# Nanobody substitutions against catechol 2,3-dioxygenase

The target was catechol 2,3-dioxygenase from Bacteroidota.

Target sequence: MKYKAKSIRPFIGAKDYELSRNFYRDLGFQEITLSSEMSYFDKSGLGFYLQNAYVKDWIENTMVFMEVENVKQFWNDLVALELTAKYENIKLVPMRELDWGKECFLHDPSGILWHFGEFTTK

Starting nanobody, numbered sequentially along the chain: EVQLVESGGGLVQPGRSLTLSCAASGFTVSTYIMGWYRQAPGKQRELVAAIYGGSTQYADSVKGRFTISRDNAKNSIYLQMNSLRPEDTALYYCAAYLVKGFRIDGYWGQGTQVTVSS

This is the structural model for those sequences.
Amino acid sequence: MKYKAKSIRPFIGAKDYELSRNFYRDLGFQEITLSSEMSYFDKSGLGFYLQNAYVKDWIENTMVFMEVENVKQFWNDLVALELTAKYENIKLVPMRELDWGKECFLHDPSGILWHFGEFTTK
Amino acid sequence: EVQLVESGGGLVQPGRSLTLSCAASGFTVSTYIMGWYRQAPGKQRELVAAIYGGSTQYADSVKGRFTISRDNAKNSIYLQMNSLRPEDTALYYCAAYLVKGFRIDGYWGQGTQVTVSS
């Protein structure tokens, strides 16, 4: 097959759509509203769709990996946002270092698991 | 059954030291992300220190004063707290996280009180 992909964008559900919209704006994504039931969230030309749809098994099996330049700094920035004061069911899990790099973790208000990671430079 | 039991809290004067211990059972501490959290009255629970493998991390407020360590033979983690300040007064919790692919299981102890007062 000969083609050039311009992007790949996951679809992410939400248990409370308005709460999740606020959450992803607070994380620093720029929202582009597409309808009353869906928005595109952009960071640096990379993004995902947030849908006003909730299926428990879909949400509990959804993971996203975001490569960041510095996981330690990203963790400090996350803590500084004080997300647990604003959102129920947020879970921030501290860094672990593995052979491939470093990562920390965040469950969003709906239970979507985000990995924020940085690869080892060789 | 996963259990985490904290000990070593107490009343201490500013500038003194205290060592917290967390004994784990039902799992091996070396395979989990282990951490110490604290919660002062009217404040959010905050990460104080965490350890995984050979790597540690600390909250900025305790860096240089507190040290997390792990003893695999005793299946325990510790928090050495030096140069204690009144603002370190809090209920201190041991926590463990197991990453299971798309799921993270978290476990907490009951907490041990640290009070720093004249």
């Amino acid at each position: 097959m000969k083609y050039k992909a311009k992007s790949i964008r996951p679809f992410i559900g939400a248990k409370d759509y308005e709460l999740s919209r606020n959450f992803y704006r607070d994380l620093g994504f720029q929202e582009i509203t597409l309808s009353s039931e869906m928005s595109y969230f952009d960071k640096s030309g990379l993004g995902f769709y947030l849908q006003n749809a909730y299926v428990k098994d879909w949400i509990e099996n959804t993971m996203v990996f975001m490569e960041v330049e510095n996981v330690k700094q990203f963790w400090n920035d996350l803590v500084a946002l004080e997300l647990t004061a604003k959102y129920e069911n947020i879970k921030l899990v501290p860094m672990r270092e593995l052979d491939w790099g470093k990562e920390c973790f965040l469950h969003d208000p709906s239970g979507i698991l985000w990995h924020f990671g940085e690869f080892t430079t060789k | 059954e996963v259990q985490l039991v904290e000990s070593g809290g107490g009343l201490v004067q500013p500038g003194r030291s205290l060592t917290l211990s967390c004994a784990a059972s039902g799992f091996t501490v070396s395979t989990y992300i282990m951490g110490w959290y604290r919660q002062a009255p009217g404040k959010q629970r905050e990460l104080v220190a965490a350890i995984y493998g050979g790597s540690t991390q600390y909250a900025d407020s305790v860096k240089g004063r507190f040290t997390i360590s792990r003893d695999n033979a005793k299946n325990s983690i510790y928090l050495q707290m030096n140069s204690l300040r009144p603002e370190d007064t809090a209920l201190y919790y041991c926590a463990a996280y197991l990453v299971k692919g798309f799921r993270i299981d978290g476990y907490w102890g009951q907490g041990t009180q640290v009070t720093v007062s004249s």

All structures and binding changes described here were predicted by computation, and none was observed in an experiment.

## The loops facing target P94 to L98

Design 1 made I33E in CDR1 and S55K in CDR2. The pair was expected to hurt binding greatly against the starting nanobody, which served as the baseline. Binder I33 had rested on target P94 and R96, and S55 had hydrogen-bonded to target E97. Both new charges looked complementary to their neighbours, but no reliable complex emerged. Burying glutamate beside a proline may have cost more than charge pairing could repay.

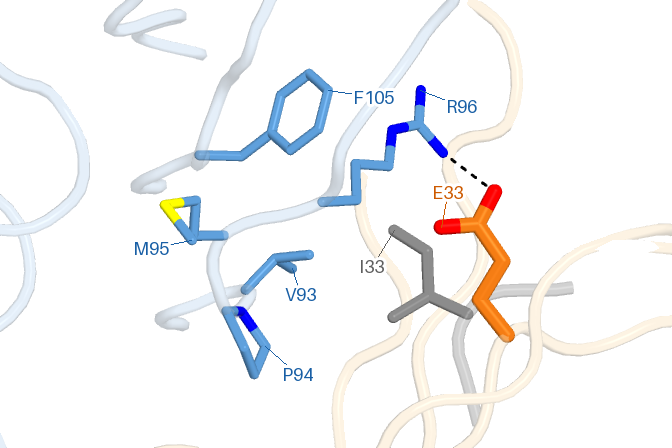
Binder I33E near target P94 and R96, with the old side chain gray, the new one orange and target residues blue. In every panel, a dashed line is a polar contact in that particular model; the text follows the consensus of the predictions, so the two can differ.

Design 2 combined S55R and Q57F in CDR2 with V99A in CDR3, and was expected to hurt severely. Binder Q57 had hydrogen-bonded to the target M95 backbone, which a phenylalanine side chain cannot do. Alanine offered less surface where V99 had met target R96 and F105, and arginine was far longer than the serine beside target E97. Without a dependable binding mode, these explanations stayed tentative.

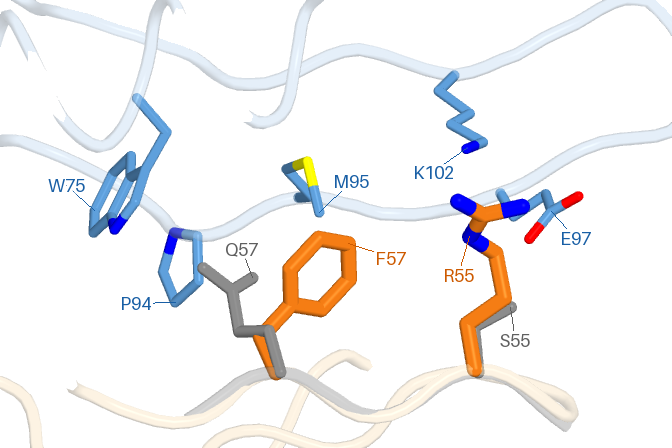
Binder Q57F and S55R, overlaid on the baseline pose near target W75, M95 and E97.

Design 3 carried Y52W and Q57V in CDR2 and F102N in CDR3, which together were expected to hurt badly. Binder Y52 had lain against target R96 and L98, Q57 against P94 and M95, and F102 against N61 and M63. The variant could not be placed reliably, leaving tryptophan's bulk, the missing glutamine amide and the lost phenyl ring as possible causes.

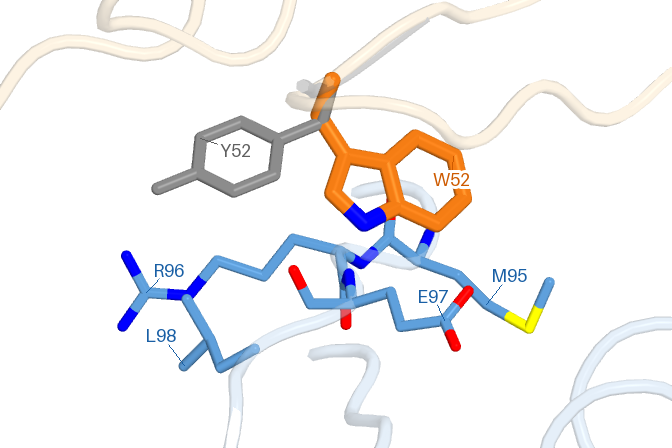
Binder Y52W, overlaid on the baseline pose near target R96 and L98.

In design 4, Y52Q and S55G in CDR2 joined I104T in CDR3. They were expected to make little difference, and the baseline stayed. Binder Q52 kept target R96, lost L98 and hydrogen-bonded to the E97 backbone, while G55 reached target E97 through its own backbone. Binder T104 gave up target F105 but added hydrogen bonds to K91 and H107. New polar contacts plausibly offset the lost packing.

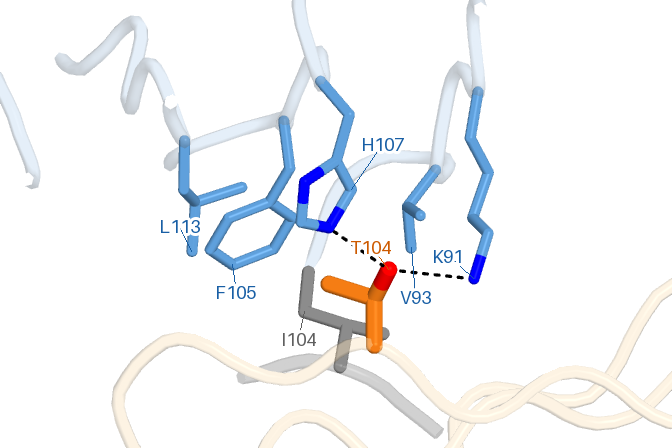
Binder I104T among target K91, V93, F105, H107 and L113.

Design 5 paired A50V in CDR2 with I104V in CDR3 and was expected to hurt greatly. Binder A50 had sat against target P94, and I104 against V93, F105 and L113. No trustworthy arrangement was found. Valine may have crowded the proline at the first site, underfilled the nonpolar patch at the second, or both.

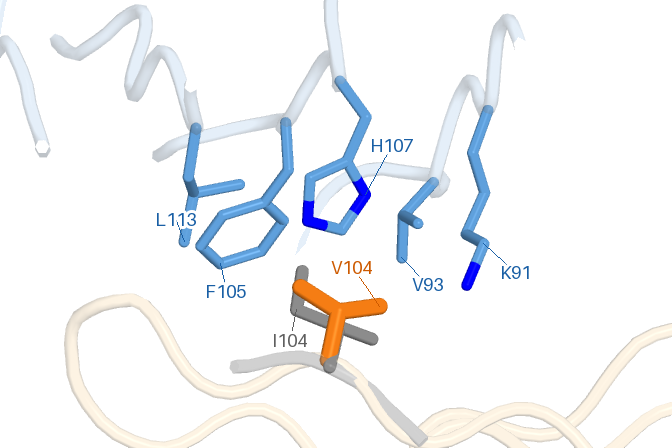
Binder I104V, overlaid on the baseline pose near target V93, F105 and L113.

Y52S and Q57S in CDR2, with V99I in CDR3, made up design 6, which was expected to hurt heavily. The serines were probably too short to cover target P94, M95, R96 and L98 as the original side chains had. Isoleucine added a carbon near target R96 and F105, but the binder's placement was too uncertain to show its effect.

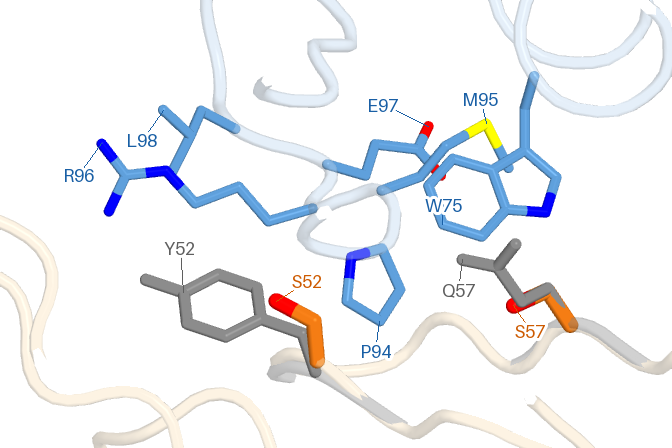
Binder Y52S and Q57S, overlaid on the baseline pose along target P94 to L98.

## CDR3 and its surroundings

Design 7 introduced S55D in CDR2 with Y97H and F102R in CDR3. The set was expected to hurt severely, and no convincing complex was obtained. Aspartate may have been repelled by target E97, the serine's former partner. The other substitutions put more polar groups where binder Y97 had covered target V93 and P94, and where F102 had covered N61 and M63.

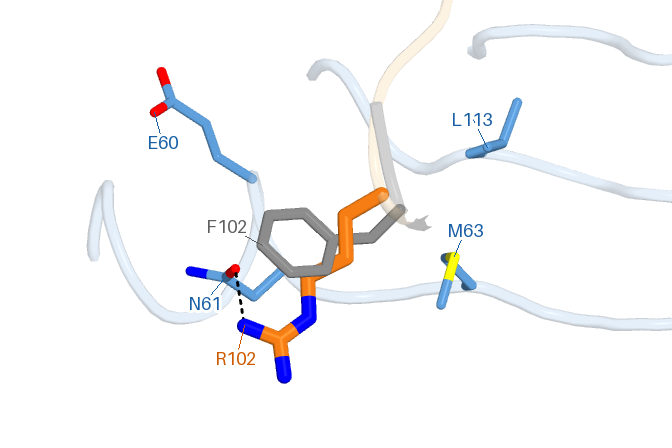
Binder F102R beside target E60, N61, M63 and L113.

Design 8 introduced V99I and G106D, both in CDR3. The pair was expected to help greatly and became the baseline. Binder G106 had made no lasting contact, whereas D106 lay against target K91 and formed a salt bridge with it. Binder I99 kept target R96 but lost F105. The new charge pair seemed the likelier source of the gain, although neither substitution was tested alone.

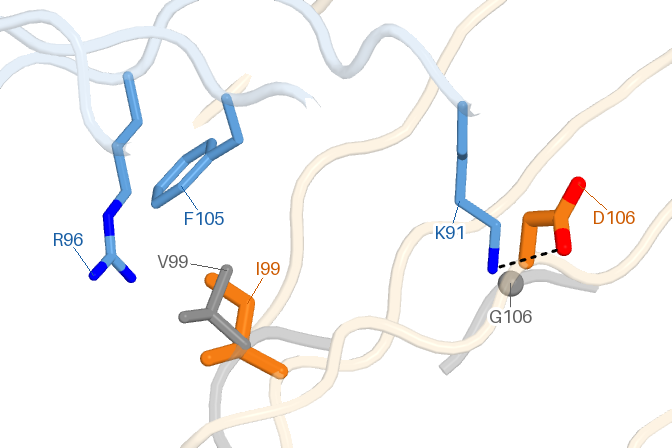
Binder V99I and G106D with target K91, R96 and F105.

Design 9 changed CDR3 through Y97A, I99L and F102I, and was expected to hurt badly against the new baseline. It removed the rings that had met target V93, P94, N61 and M63, and moved the side-chain branch beside target R96. Its binding mode was unresolved, but the result suggested that nonpolar character without the matching shape was insufficient.

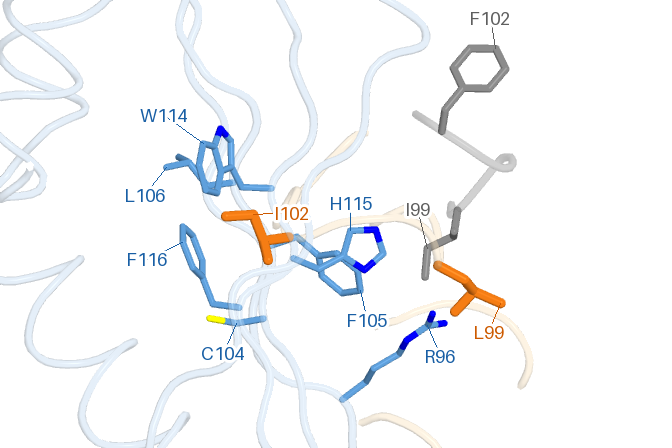
Binder F102I and I99L, overlaid on the baseline pose near target R96, F105 and H115.

## Contacts along target K91 to E97

The CDR1 substitutions of design 10, T31D and I33T, were expected to hurt greatly. Binder position 31 made no steady contact before or after. T33 only grazed target V93, P94 and R96, whereas isoleucine had packed against the latter two. Binder I104 gained target H107, but S55 lost its bond to E97 and I99 left R96, suggesting a looser fit along this stretch.

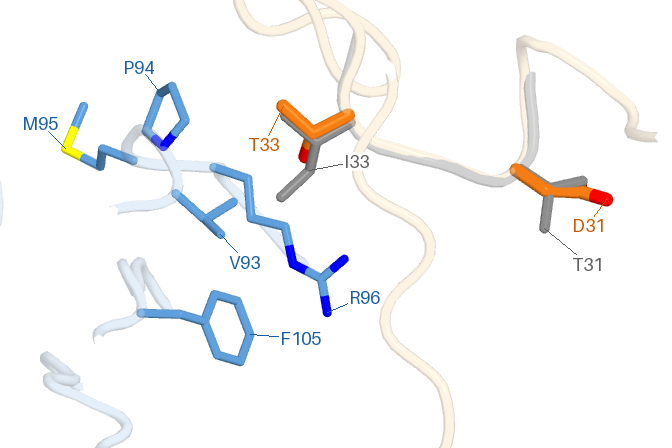
Binder I33T and T31D with target V93, P94 and R96.

Design 11 combined I33V in CDR1 with K100T and D106G in CDR3, and was expected to hurt sharply. Glycine could not keep the salt bridge to target K91, and valine offered less reach toward target P94 and R96. Binder K100 had no persistent partner to lose. The variant's own contacts could not be established.

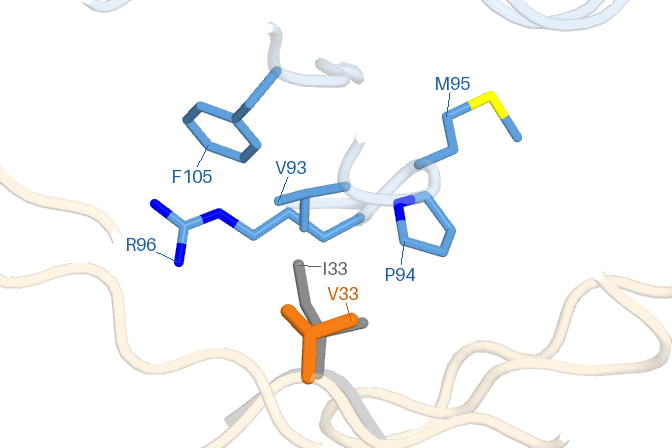
Binder I33V near target V93, P94 and R96.

Q57L in CDR2 and D105E in CDR3, tried in design 12, were expected to hurt greatly. Binder L57 still touched target M95 but lost the hydrogen bond to its backbone, and E105 lost the aspartate's marginal contact with target K91. Binder I99 shifted from target R96 to V93, and I104 left F105, while S55 and R103 gained packing. These mixed changes did not readily explain so large a loss.

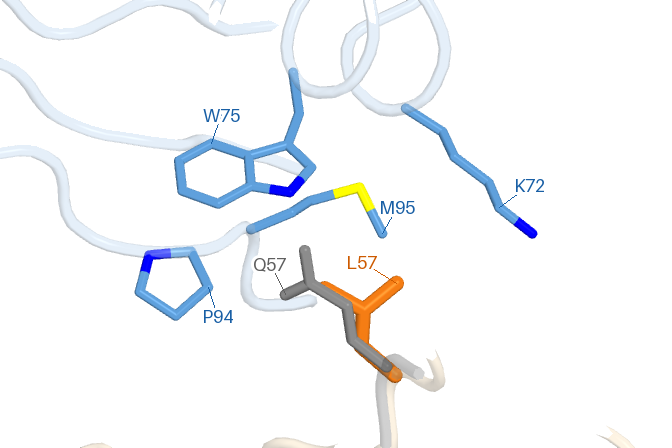
Binder Q57L near target W75, P94 and M95.

Design 13 made S55T in CDR2 and D106S in CDR3, and was expected to hurt. Binder T55 touched target E97 without the former hydrogen bond, and S106 only brushed target K91, with no salt bridge. Losing either polar interaction could have accounted for the decline.

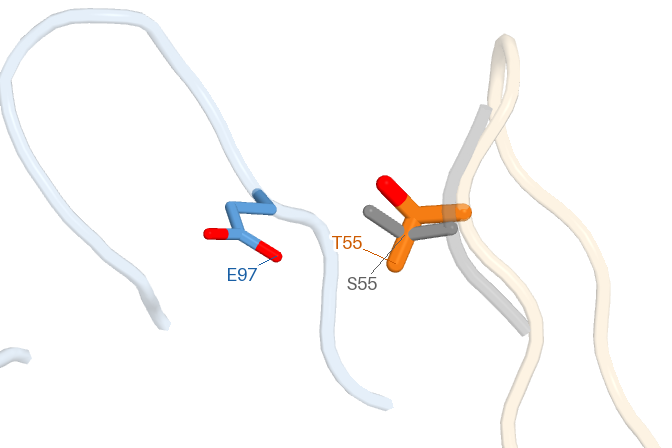
Binder S55T beside target E97.

Design 14 altered each loop, with I33T in CDR1, Q57L in CDR2 and Y97L in CDR3. It was expected to help, and all three joined V99I and G106D in the baseline. Binder T33 hydrogen-bonded to target R96, L57 traded its bond to the target backbone for nonpolar contact spanning W75 and M95, and L97 still covered target V93 and P94. Binder S55 switched its bond to the target E97 backbone, and I99 left R96. I33T and Q57L had each appeared in a losing design, so their value seemed to depend on context. The smaller L97 may have let the loops settle differently, but no design isolated it.

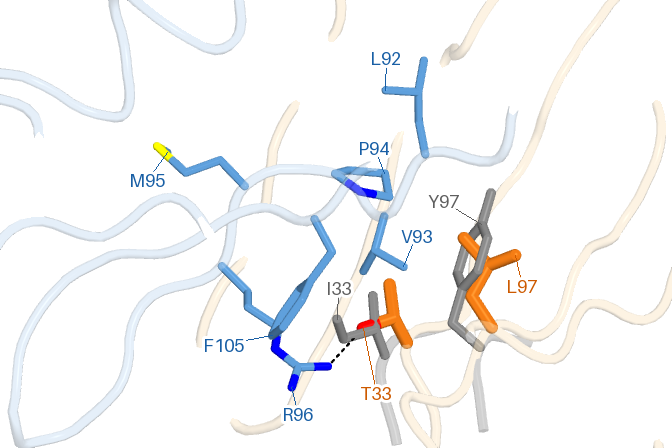
Binder I33T and Y97L with target V93, P94 and R96.

## The CDR3 tip and neighbouring loops

In design 15, the CDR3 substitutions F102T and D106Y were expected to hurt severely. Binder T102 kept target N61 and M63 and added hydrogen bonds to E60 and H107. Binder Y106 exchanged the salt bridge with target K91 for a bond to the L92 backbone. Meanwhile binder I104 lost target F105, L106 and its bond to H107. The added hydrogen bonds apparently could not replace the ring, charge pair and packing.

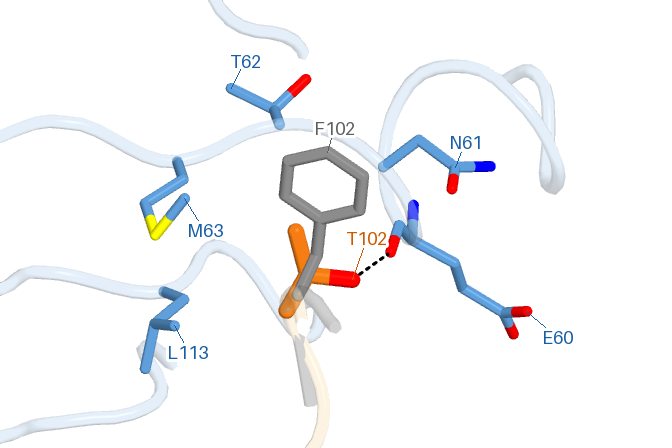
Binder F102T near target E60, N61, M63 and L113.

Design 16 placed L97V, I99W and F102R in CDR3 and was expected to hurt heavily. No credible docking resulted. Valine may have fallen short of target V93 and P94, tryptophan may have crowded target F105, which binder I99 contacted in this baseline, and arginine may have suited the nonpolar target M63 poorly.

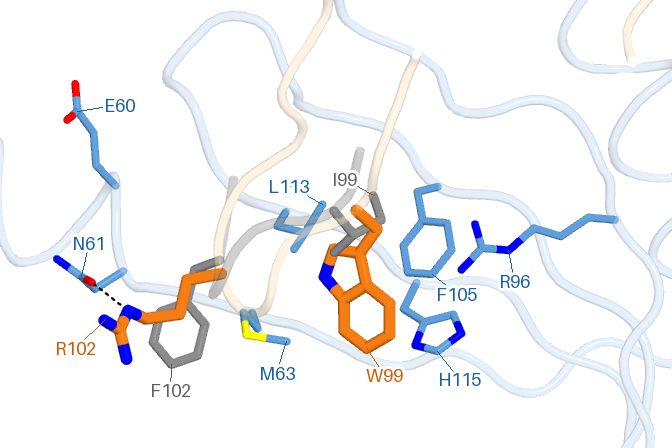
Binder F102R and I99W near target N61, M63, R96 and F105.

Design 17, with Y52A in CDR2 and I104V in CDR3, was expected to hurt greatly. Binder A52 kept target R96 but lost L98, and T33 lost its bond to R96. Binder V104 preserved both backbone hydrogen bonds yet no longer reached target F105, L106 or L113. This suggested that side-chain packing mattered even when the backbone stayed anchored.

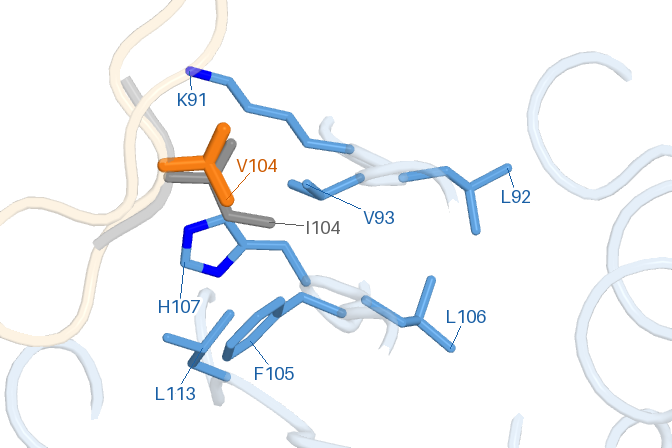
Binder I104V among target K91, V93, F105, L106, H107 and L113.

T33Q in CDR1 and L57V in CDR2 formed design 18, which was expected to hurt. Binder Q33 kept a hydrogen bond to target R96 and added one to the P94 backbone. Binder V57, however, lost target W75 and only skimmed P94 and M95. Its shorter reach probably outweighed any gain from glutamine.

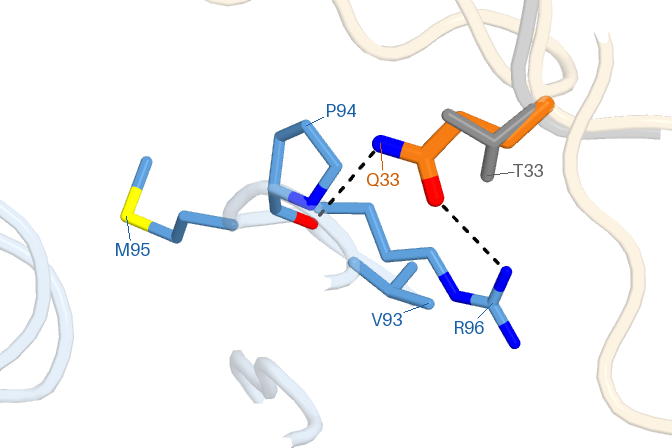
Binder T33Q beside target P94, M95 and R96.

Design 19 combined L57Q in CDR2 with R103T and D106W in CDR3, and was expected to hurt badly. It replaced the leucine against target W75 and M95, the arginine beside target E60 and the aspartate paired with target K91. The complex could not be modelled reliably, though removing two complementary charges was a plausible cause.

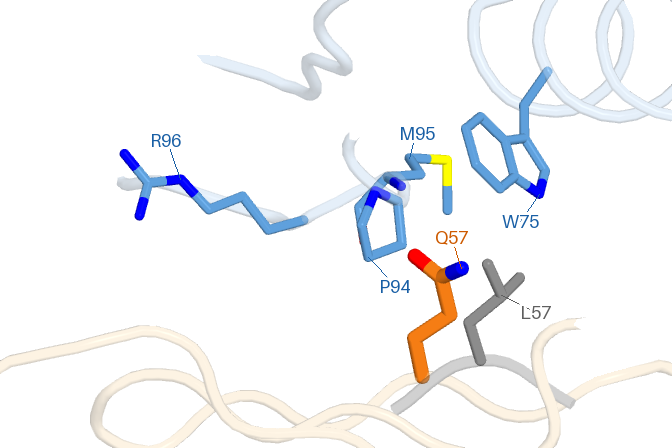
Binder L57Q near target W75, P94 and M95.

## The whole interface

Design 14 was the best overall. It carried I33T, Q57L, Y97L, V99I and G106D, which together were expected to help binding greatly relative to the start. Its interface was predicted with moderate confidence.

Final sequence: EVQLVESGGGLVQPGRSLTLSCAASGFTVSTYTMGWYRQAPGKQRELVAAIYGGSTLYADSVKGRFTISRDNAKNSIYLQMNSLRPEDTALYYCAALLIKGFRIDDYWGQGTQVTVSS

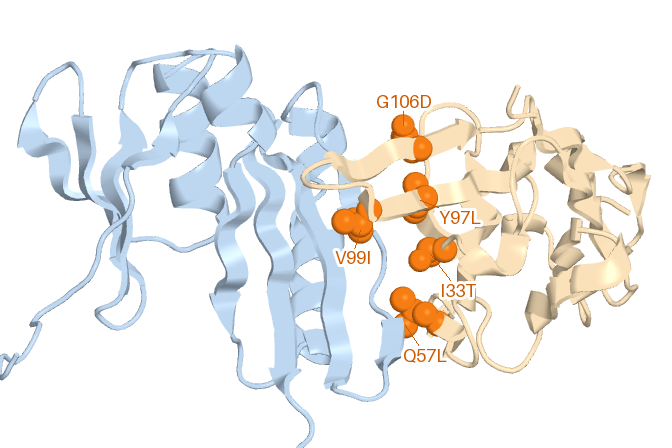
The final complex, with the target pale blue, the binder pale orange and side chains that differ from the start as orange spheres.

The predictions favored a binder that covered the target's nonpolar surface with closely fitting side chains. In CDR3, that meant leucine at 97 over target V93 and P94, isoleucine at 99 near F105, and phenylalanine at 102 against N61 and M63. Isoleucine at binder 104 reached target F105, L106 and L113 while its backbone bonded to K91 and H107. In CDR2, they favored a small alanine at 50 against target P94, tyrosine at 52 across R96 and L98, and leucine at 57 against W75 and M95, the last in company with binder T33 and L97.

The preferred polar groups each had a specific partner: binder D106 with target K91, T33 with R96, and S55 with E97. Every design that replaced D106 fared worse, although each also changed something else.

The predictions argued against designs with charges at binder 33, 55 or 102, valine at 57 or 104, or very small side chains at 52 or 97. Exchanging packing for hydrogen bonds with binder Q52, G55 and T104 only broke even. Because substitutions always came in groups, these preferences applied most securely to the combinations tested.